# Reshaping a nanobody against a putative DNA-binding protein

The starting design was a nanobody (VHH) seated against the helices and loops of a putative DNA-binding protein from Alphaproteobacteria.

Target: MPRMSIQSRVSRNIQRIRREKDLSQEEVAHRADIHQTYLSGVETGKRNPSILVVERIAKALGVDVSEIFKPN

Starting nanobody: EVQLVESGGGVVQPGGSLRLSCAASGFTFSDVSMSWVRQAPGKGPEWVSAILKKGDRTYYADSVKGRFTISRDNSKNTLYLQMNSLRPEDTALYYCAKDSPNGGGFELEISSQGTLVTVSS

Predicted complex (target, then binder):
């Protein structure tokens, strides 16, 4: 059974919001105090971030945590 | 072995309330953040709420804000979800999930059956 919908949703929402705000992965990673390669892994679904990491990314993007989990 | 056992589900009319519990064992409960996730019939899992390890910050999906309250009692290794003003769209299997740096905090570890909440007139 695939377990992808929450993780895939997080990945897609982070990438979408970042691109909508015209921010690079480097800039968001810097704001969130994480490595850019880690953020790339989150956006491609290769990394499954903790709740705390999601919060740091949400803050870096200027959105509430709920936006990262928002369904389609 | 990590074990999470949900309880407190049932059938309730719209506008009703339920309180879900999640009994945790096999890890240091107070060291990890926790989430509630639900899965409605025929849909994929939906994240509902999260609470940090100390209970000092909580997060909610927009669909449940103002109606649901997540809490934890670290002395009892128990996570709670108080659900008020229930709506038919809240009908789902509810699962608790632990946040794990190694396993990923948002992937359901379906080692439990969840607890079924049915909101129906």
């Amino acid at each position: 059974m695939p377990r992808m919908s929450i993780q895939s949703r997080v990945s897609r929402n982070i990438q979408r919001i970042r691109r909508e705000k015209d921010l690079s992965q480097e800039e968001v990673a810097h704001r969130a105090d994480i490595h850019q390669t880690y953020l790339s892994g989150v956006e491609t679904g290769k990394r499954n971030p903790s709740i705390l990491v999601v919060e740091r990314i949400a803050k870096a993007l200027g959105v509430d945590v709920s936006e990262i989990f928002k369904p389609n | 072995e990590v074990q999470l056992v949900e309880s407190g589900g049932g059938v309730v009319q719209p506008g009703g309330s339920l309180r879900l519990s999640c009994a945790a064992s096999g890890f240091t409960f107070s060291d990890v953040s926790m989430s509630w996730v639900r899965q409605a019939p025929g849909k994929g899992p939906e994240w509902v709420s999260a609470i940090l390890k100390k209970g000092d910050r909580t997060y909610y999906a927009d669909s449940v804000k103002g109606r649901f309250t997540i809490s934890r009692d670290n002395s009892k290794n128990t996570l709670y979800l108080q659900m008020n003003s229930l709506r038919p769209e809240d009908t789902a299997l509810y699962y608790c999930a632990k946040d794990s740096p190694n396993g990923g905090g948002f992937e359901l570890e379906i080692s439990s059956q969840g607890t079924l909440v049915t909101v129906s007139s």

Every structure and binding effect here is a computed estimate, and none was measured. Numbering runs sequentially along each chain rather than by an antibody scheme.

The binder's Ala50, Tyr59, Asp99 and Phe106 gathered around target Ile51. Its Val37 and Pro45 met target Ile6, and its Trp47 rested on target Phe69. Binder Arg57 and Lys65 added salt bridges. Each trial made substitutions in the current lead, the best nanobody up to that point.

## Trial 1: arginine 57 to tryptophan

Arg57 formed a salt bridge with target Glu55. With tryptophan there, the variant behaved as a severely compromised binder in prediction. No reliable pose emerged, though the bulky indole may have been hard to accommodate.

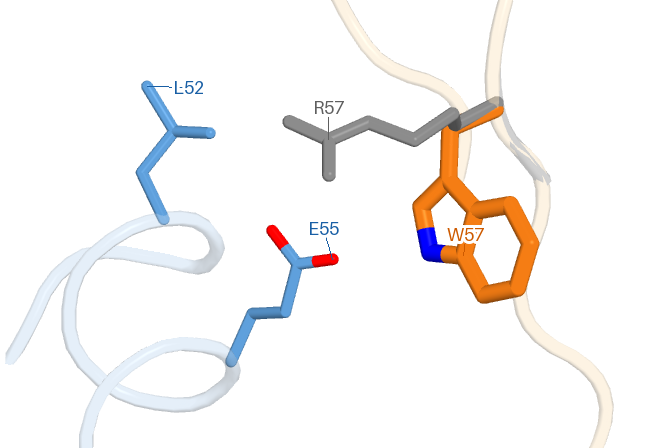
Arginine 57 (gray) to tryptophan (orange), laid onto the earlier pose beside target Leu52 and Glu55 (blue). Each close-up shows one of several predicted models, with close polar atoms joined by dashes; the text counts only contacts that most of the models share.

## Trial 2: aspartate 99 to phenylalanine

Asp99 touched target Ser50 and Ile51 and hydrogen-bonded to the latter's backbone. Predicted binding went down. Phe99 found no stable contact, and binder Ala50 lost target Ile51. This spot probably wants a hydrogen-bond acceptor, which phenylalanine's side chain lacks.

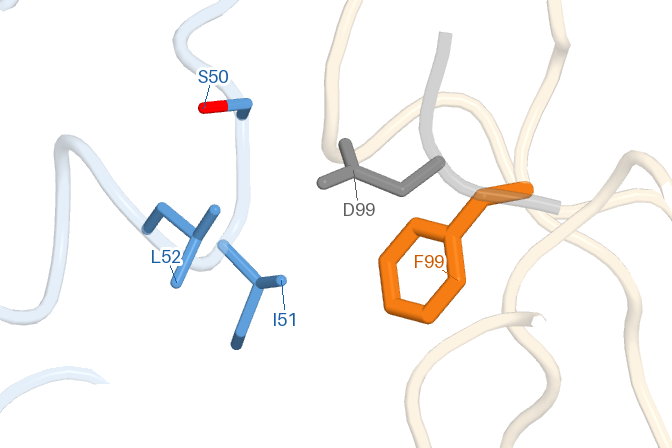
Aspartate 99 to phenylalanine, with target Ser50, Ile51 and Leu52.

## Trial 3: tyrosine 59 to isoleucine

Tyr59 lay against target Ile51, Glu55 and Val65, hydrogen-bonding to Glu55. Checked in silico, isoleucine looked like a major downgrade. It kept those neighbours but lost the bond, while binder Phe106 left target Pro49 and Ser50. Hydrophobic contact alone seemed insufficient.

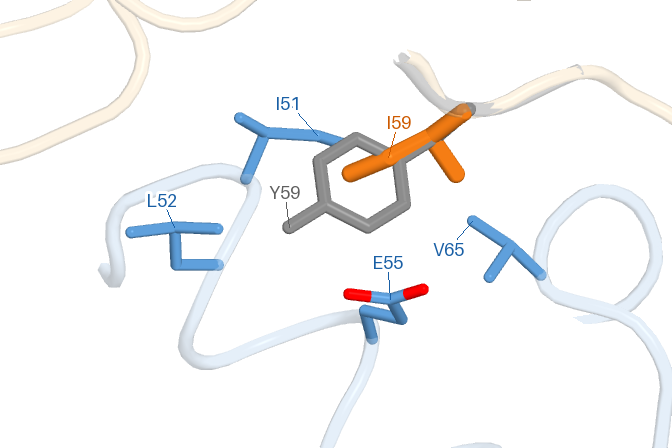
Tyrosine 59 to isoleucine, overlaid in the new pose with target Ile51, Leu52, Glu55 and Val65.

## Trial 4: glycine 104 to serine

Gly104 only grazed target Asn48. The modelled variant behaved much like the current lead. Ser104 gained a backbone hydrogen bond to that asparagine, apparently worth little.

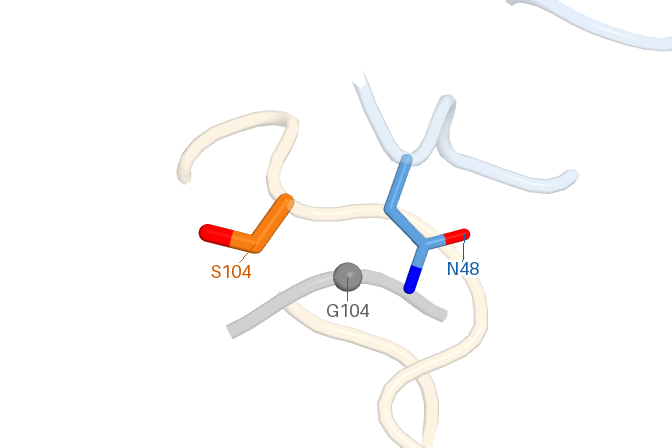
Glycine 104 to serine, with target Asn48.

## Trial 5: arginine 57 to tyrosine

This substitution replaced the charge paired with target Glu55. Predicted binding held about level. Tyr57 made no lasting contact, while binder Gly104 gained a backbone hydrogen bond to target Asn48. The salt bridge looked dispensable, suggesting that tryptophan's trouble was size or shape.

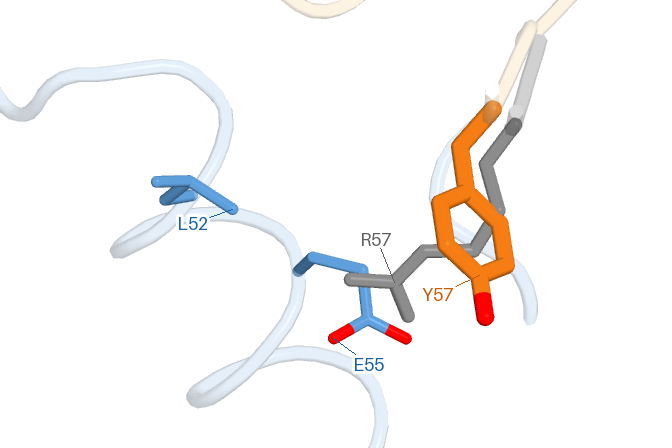
Arginine 57 to tyrosine, with target Leu52 and Glu55.

## Trial 6: arginine 57 to histidine

A smaller ring now replaced the arginine facing target Glu55. In silico, it looked like a wash. His57 had no steady partner and binder Tyr59 lost its hydrogen bond, perhaps offset by a new backbone bond between binder Gly105 and target Asn48.

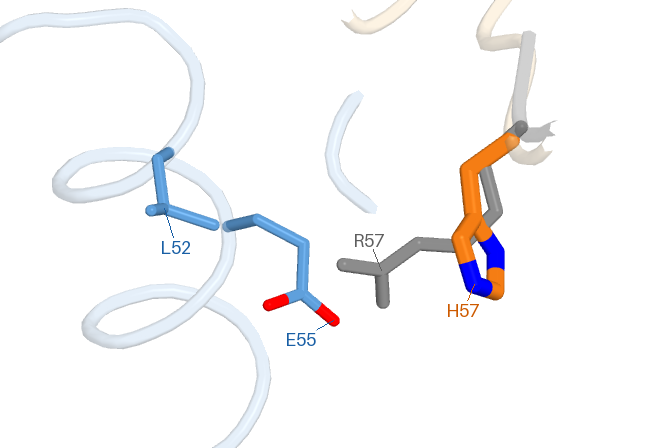
Arginine 57 to histidine, with target Leu52 and Glu55.

## Trial 7: serine 35 to glutamate

Ser35 scarcely reached target Ile51. The variant was modelled as a poorer binder. Glu35 touched Ile51 and hydrogen-bonded to its backbone, but the pose moved and binder Phe106 lost target Pro49 and Ser50. The rearrangement may have cost more than the bond repaid.

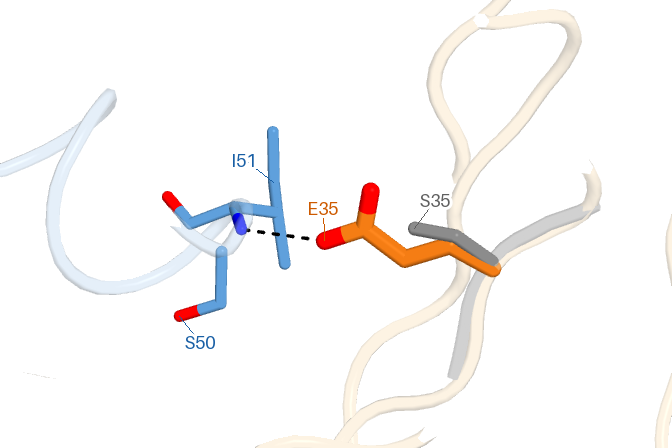
Serine 35 to glutamate, overlaid in the new pose with target Ser50 and Ile51.

## Trial 8: glutamate 107 to aspartate

Glu107 leaned on target Arg3. Predicted binding went up, and this variant became the current lead. The shorter Asp107 held no stable contact. Binder Gly105 gained a backbone hydrogen bond with target Pro49, while binder Phe106 lost target Pro49 and Ser50. The loop may have settled better, but the contacts offer no clear explanation.

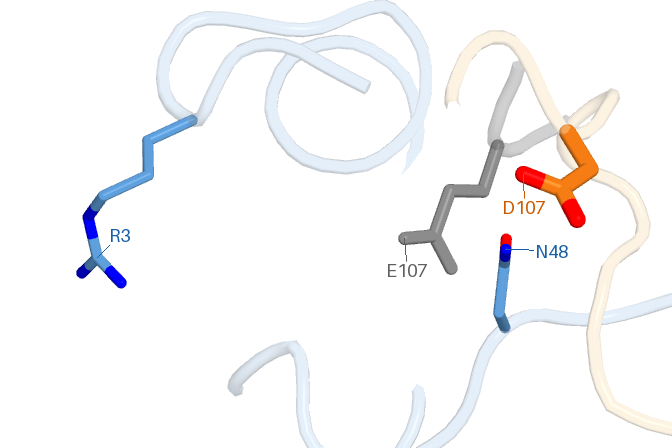
Glutamate 107 to aspartate, with target Arg3 and Asn48.

## Trial 9: glycine 103 to histidine

Gly103 skimmed target Asn48, Pro49 and Ser50. The computed comparison looked like a draw. His103 merely brushed Asn48, and binder Gly105 lost its bond to target Pro49, suggesting that this bond was not essential.

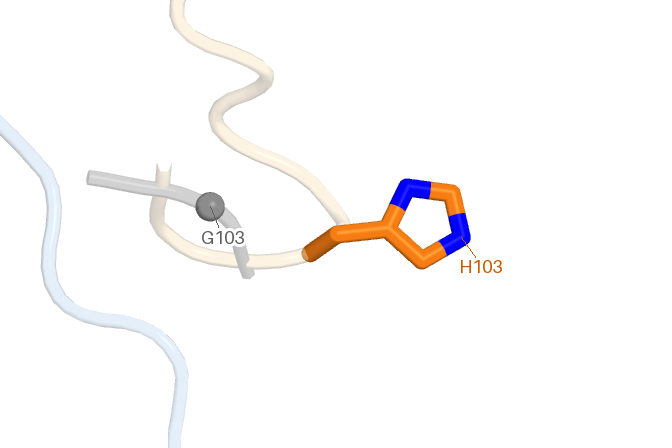
Glycine 103 to histidine, overlaid in the new pose, with no target residue near enough to draw.

## Trial 10: leucine 52 to isoleucine and aspartate 99 to glutamate

Binder Leu52 touched the target's own Leu52, while binder Asp99 met target Ser50 and bonded to the Ile51 backbone. The variant behaved as an improved binder in prediction, and both substitutions were carried forward. The new residues kept those contacts, though binder Phe106 lost target Phe69. Altered branching or longer reach may have eased the fit, but neither substitution can be credited alone.

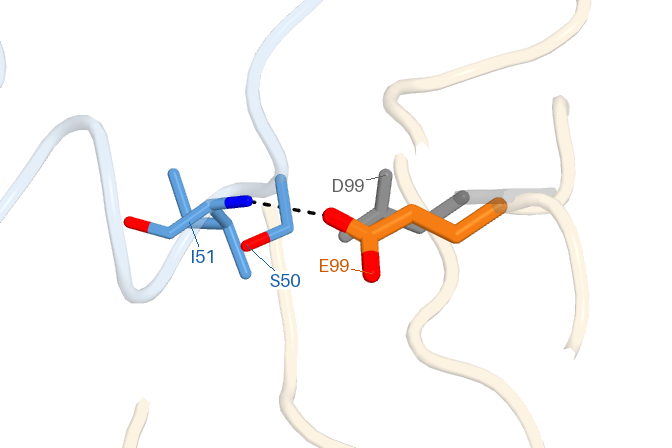
Aspartate 99 to glutamate, with target Ser50 and Ile51.

## Trial 11: glutamate 99 to aspartate and glycine 103 to isoleucine

Glu99 touched target Ser50 and bonded to the Ile51 backbone, while binder Gly103 grazed Ser50. Predicted binding declined. Asp99 kept the bond and Ile103 made a backbone bond to target Asn48, but the pose shifted and binder Tyr59 left target Ile51. Either substitution could have been responsible.

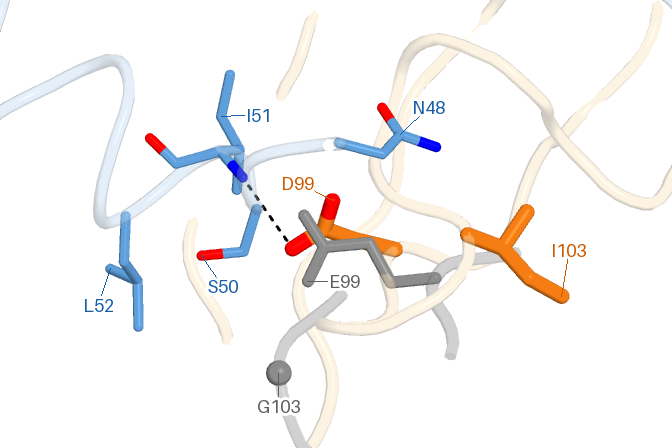
Glutamate 99 to aspartate and glycine 103 to isoleucine, with target Asn48, Ser50, Ile51 and Leu52.

## Trial 12: serine 33 to tryptophan and alanine 50 to leucine

Both small residues faced target Ile51, Ala50 in direct contact and Ser33 only faintly. In silico, the pair looked like a severe downgrade. No trustworthy pose remained, possibly because one or both larger side chains crowded that isoleucine.

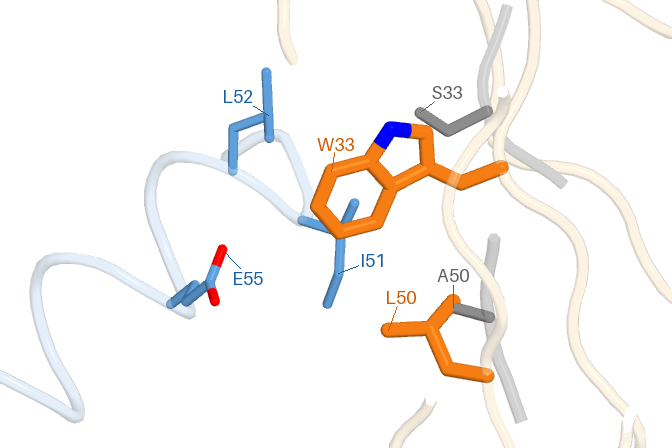
Serine 33 to tryptophan and alanine 50 to leucine, with target Ile51, Leu52 and Glu55.

## Trial 13: arginine 57 to histidine and tyrosine 59 to isoleucine

Both old residues engaged target Glu55, and Tyr59 also covered target Ile51 and Val65. The variant was modelled as a much poorer binder. His57 hydrogen-bonded to Glu55, but Ile59 missed Ile51 in a shifted pose. The earlier single substitutions point to losing tyrosine as the likelier cause.

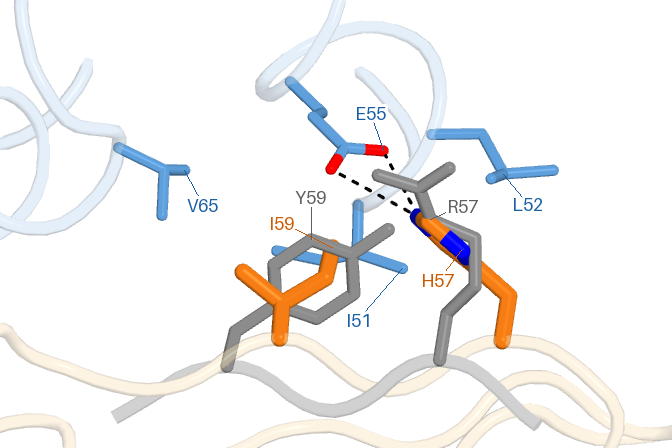
Arginine 57 to histidine and tyrosine 59 to isoleucine, with target Ile51, Leu52, Glu55 and Val65.

## Trial 14: glycine 104 to serine and phenylalanine 106 to aspartate

Gly104 brushed target Asn48, and Phe106 pressed against target Ile51. Predicted binding fell steeply. Both new residues made only glancing contacts, and the pose moved. Since serine alone had been tolerated earlier, trading a hydrophobic ring for a charge probably did the damage.

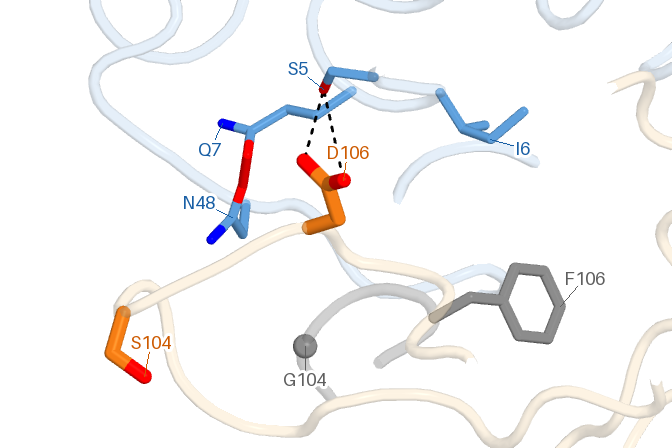
Glycine 104 to serine and phenylalanine 106 to aspartate, overlaid in the new pose with target Ser5, Ile6, Gln7 and Asn48.

## Trial 15: tyrosine 59 to lysine

Tyr59 spanned target Ile51, Glu55 and Val65. Computationally, lysine looked like a large step backward, with no dependable pose. Although it could in principle pair with Glu55, its flexible chain probably could not replace the ring's broad surface.

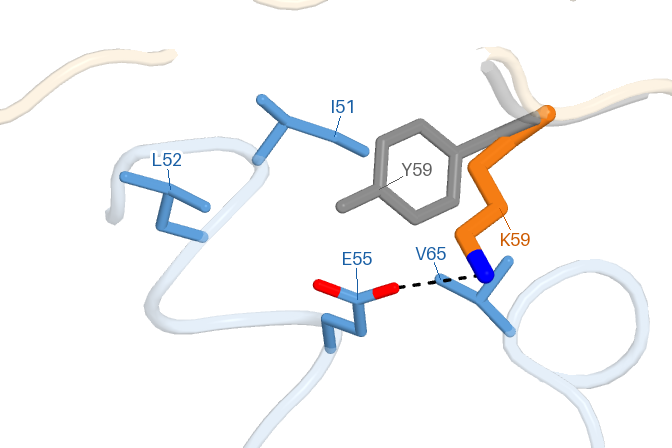
Tyrosine 59 to lysine, with target Ile51, Leu52, Glu55 and Val65.

## Trial 16: leucine 108 to tryptophan

In the current lead, Leu108 touched target Ile6. The variant behaved as a stronger binder in prediction and was kept. Trp108 retained Ile6 and also reached target Gln7 and Phe69. Its wide indole likely covered surface that leucine had left exposed.

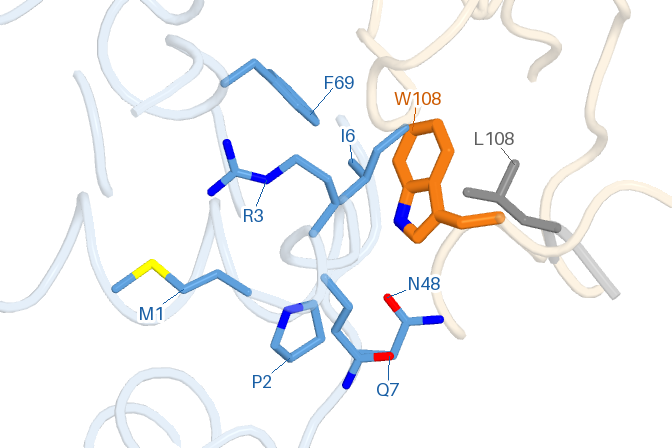
Leucine 108 to tryptophan, with target residues including Ile6, Gln7 and Phe69.

## Trial 17: tyrosine 59 to alanine

A methyl group replaced the side chain contacting target Ile51, Glu55 and Val65. Predicted binding dropped sharply, and the pose became uncertain. Alanine presumably supplied neither tyrosine's packing nor its hydrogen bond.

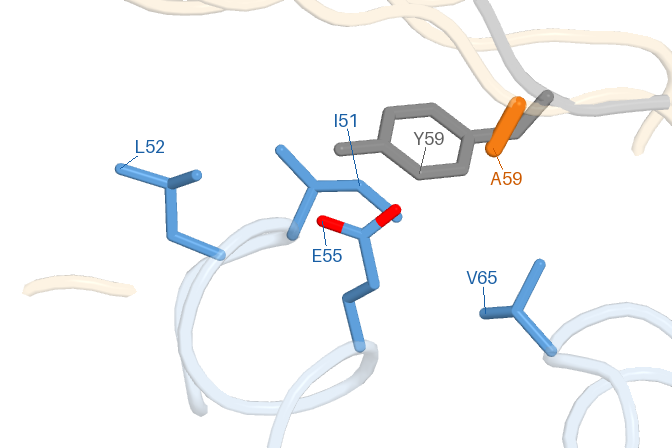
Tyrosine 59 to alanine, with target Ile51, Leu52, Glu55 and Val65.

## Trial 18: glycine 104 to aspartate

Gly104 lightly touched target Asn48 and Ser50. Checked in silico, aspartate made little difference. Its contacts were equally faint, consistent with a tolerant position at the interface's edge.

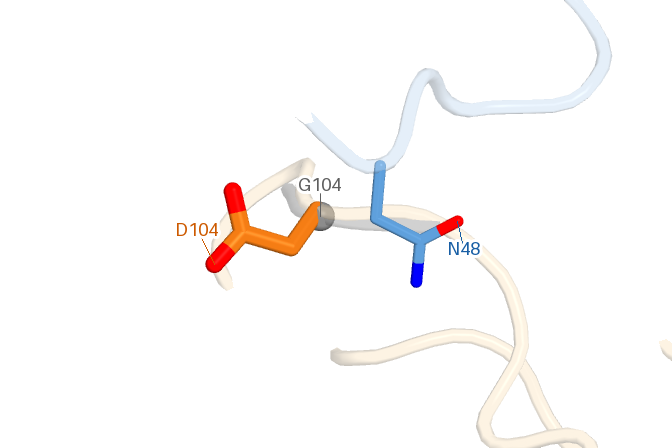
Glycine 104 to aspartate, with target Asn48.

## The final design

The best design came from trial 16 and was predicted to bind far better than the start, with a confidently modelled interface. It carried leucine 52 to isoleucine, aspartate 99 to glutamate, glutamate 107 to aspartate and leucine 108 to tryptophan.

Final nanobody: EVQLVESGGGVVQPGGSLRLSCAASGFTFSDVSMSWVRQAPGKGPEWVSAIIKKGDRTYYADSVKGRFTISRDNSKNTLYLQMNSLRPEDTALYYCAKESPNGGGFDWEISSQGTLVTVSS

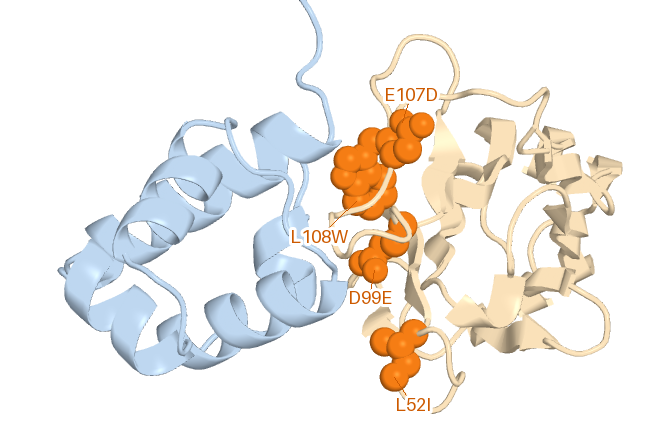
The final complex, with the target pale blue, the binder pale orange and the changed side chains as orange spheres.

## What this target wants

The predictions favor covering two hydrophobic patches. Around target Ile51, they favor aromatic Tyr59 and Phe106 beside a small Ala50 on the binder. Over target Ile6 and Phe69, they favor a broad Trp108 alongside binder Val37, Pro45 and Trp47.

They also favor a carboxylate at binder position 99 to hydrogen-bond with the target's Ile51 backbone, best as glutamate in combination with binder Ile52, and the shorter aspartate at 107. Binder positions 103 and 104 allow some variation, and 57 accepts tyrosine or histidine.

The predictions argue against replacing Tyr59, or placing tryptophan at 57, phenylalanine at 99 or glutamate at 35. On the evidence of paired substitutions, aspartate at 106 and added bulk at both 33 and 50 are also best avoided.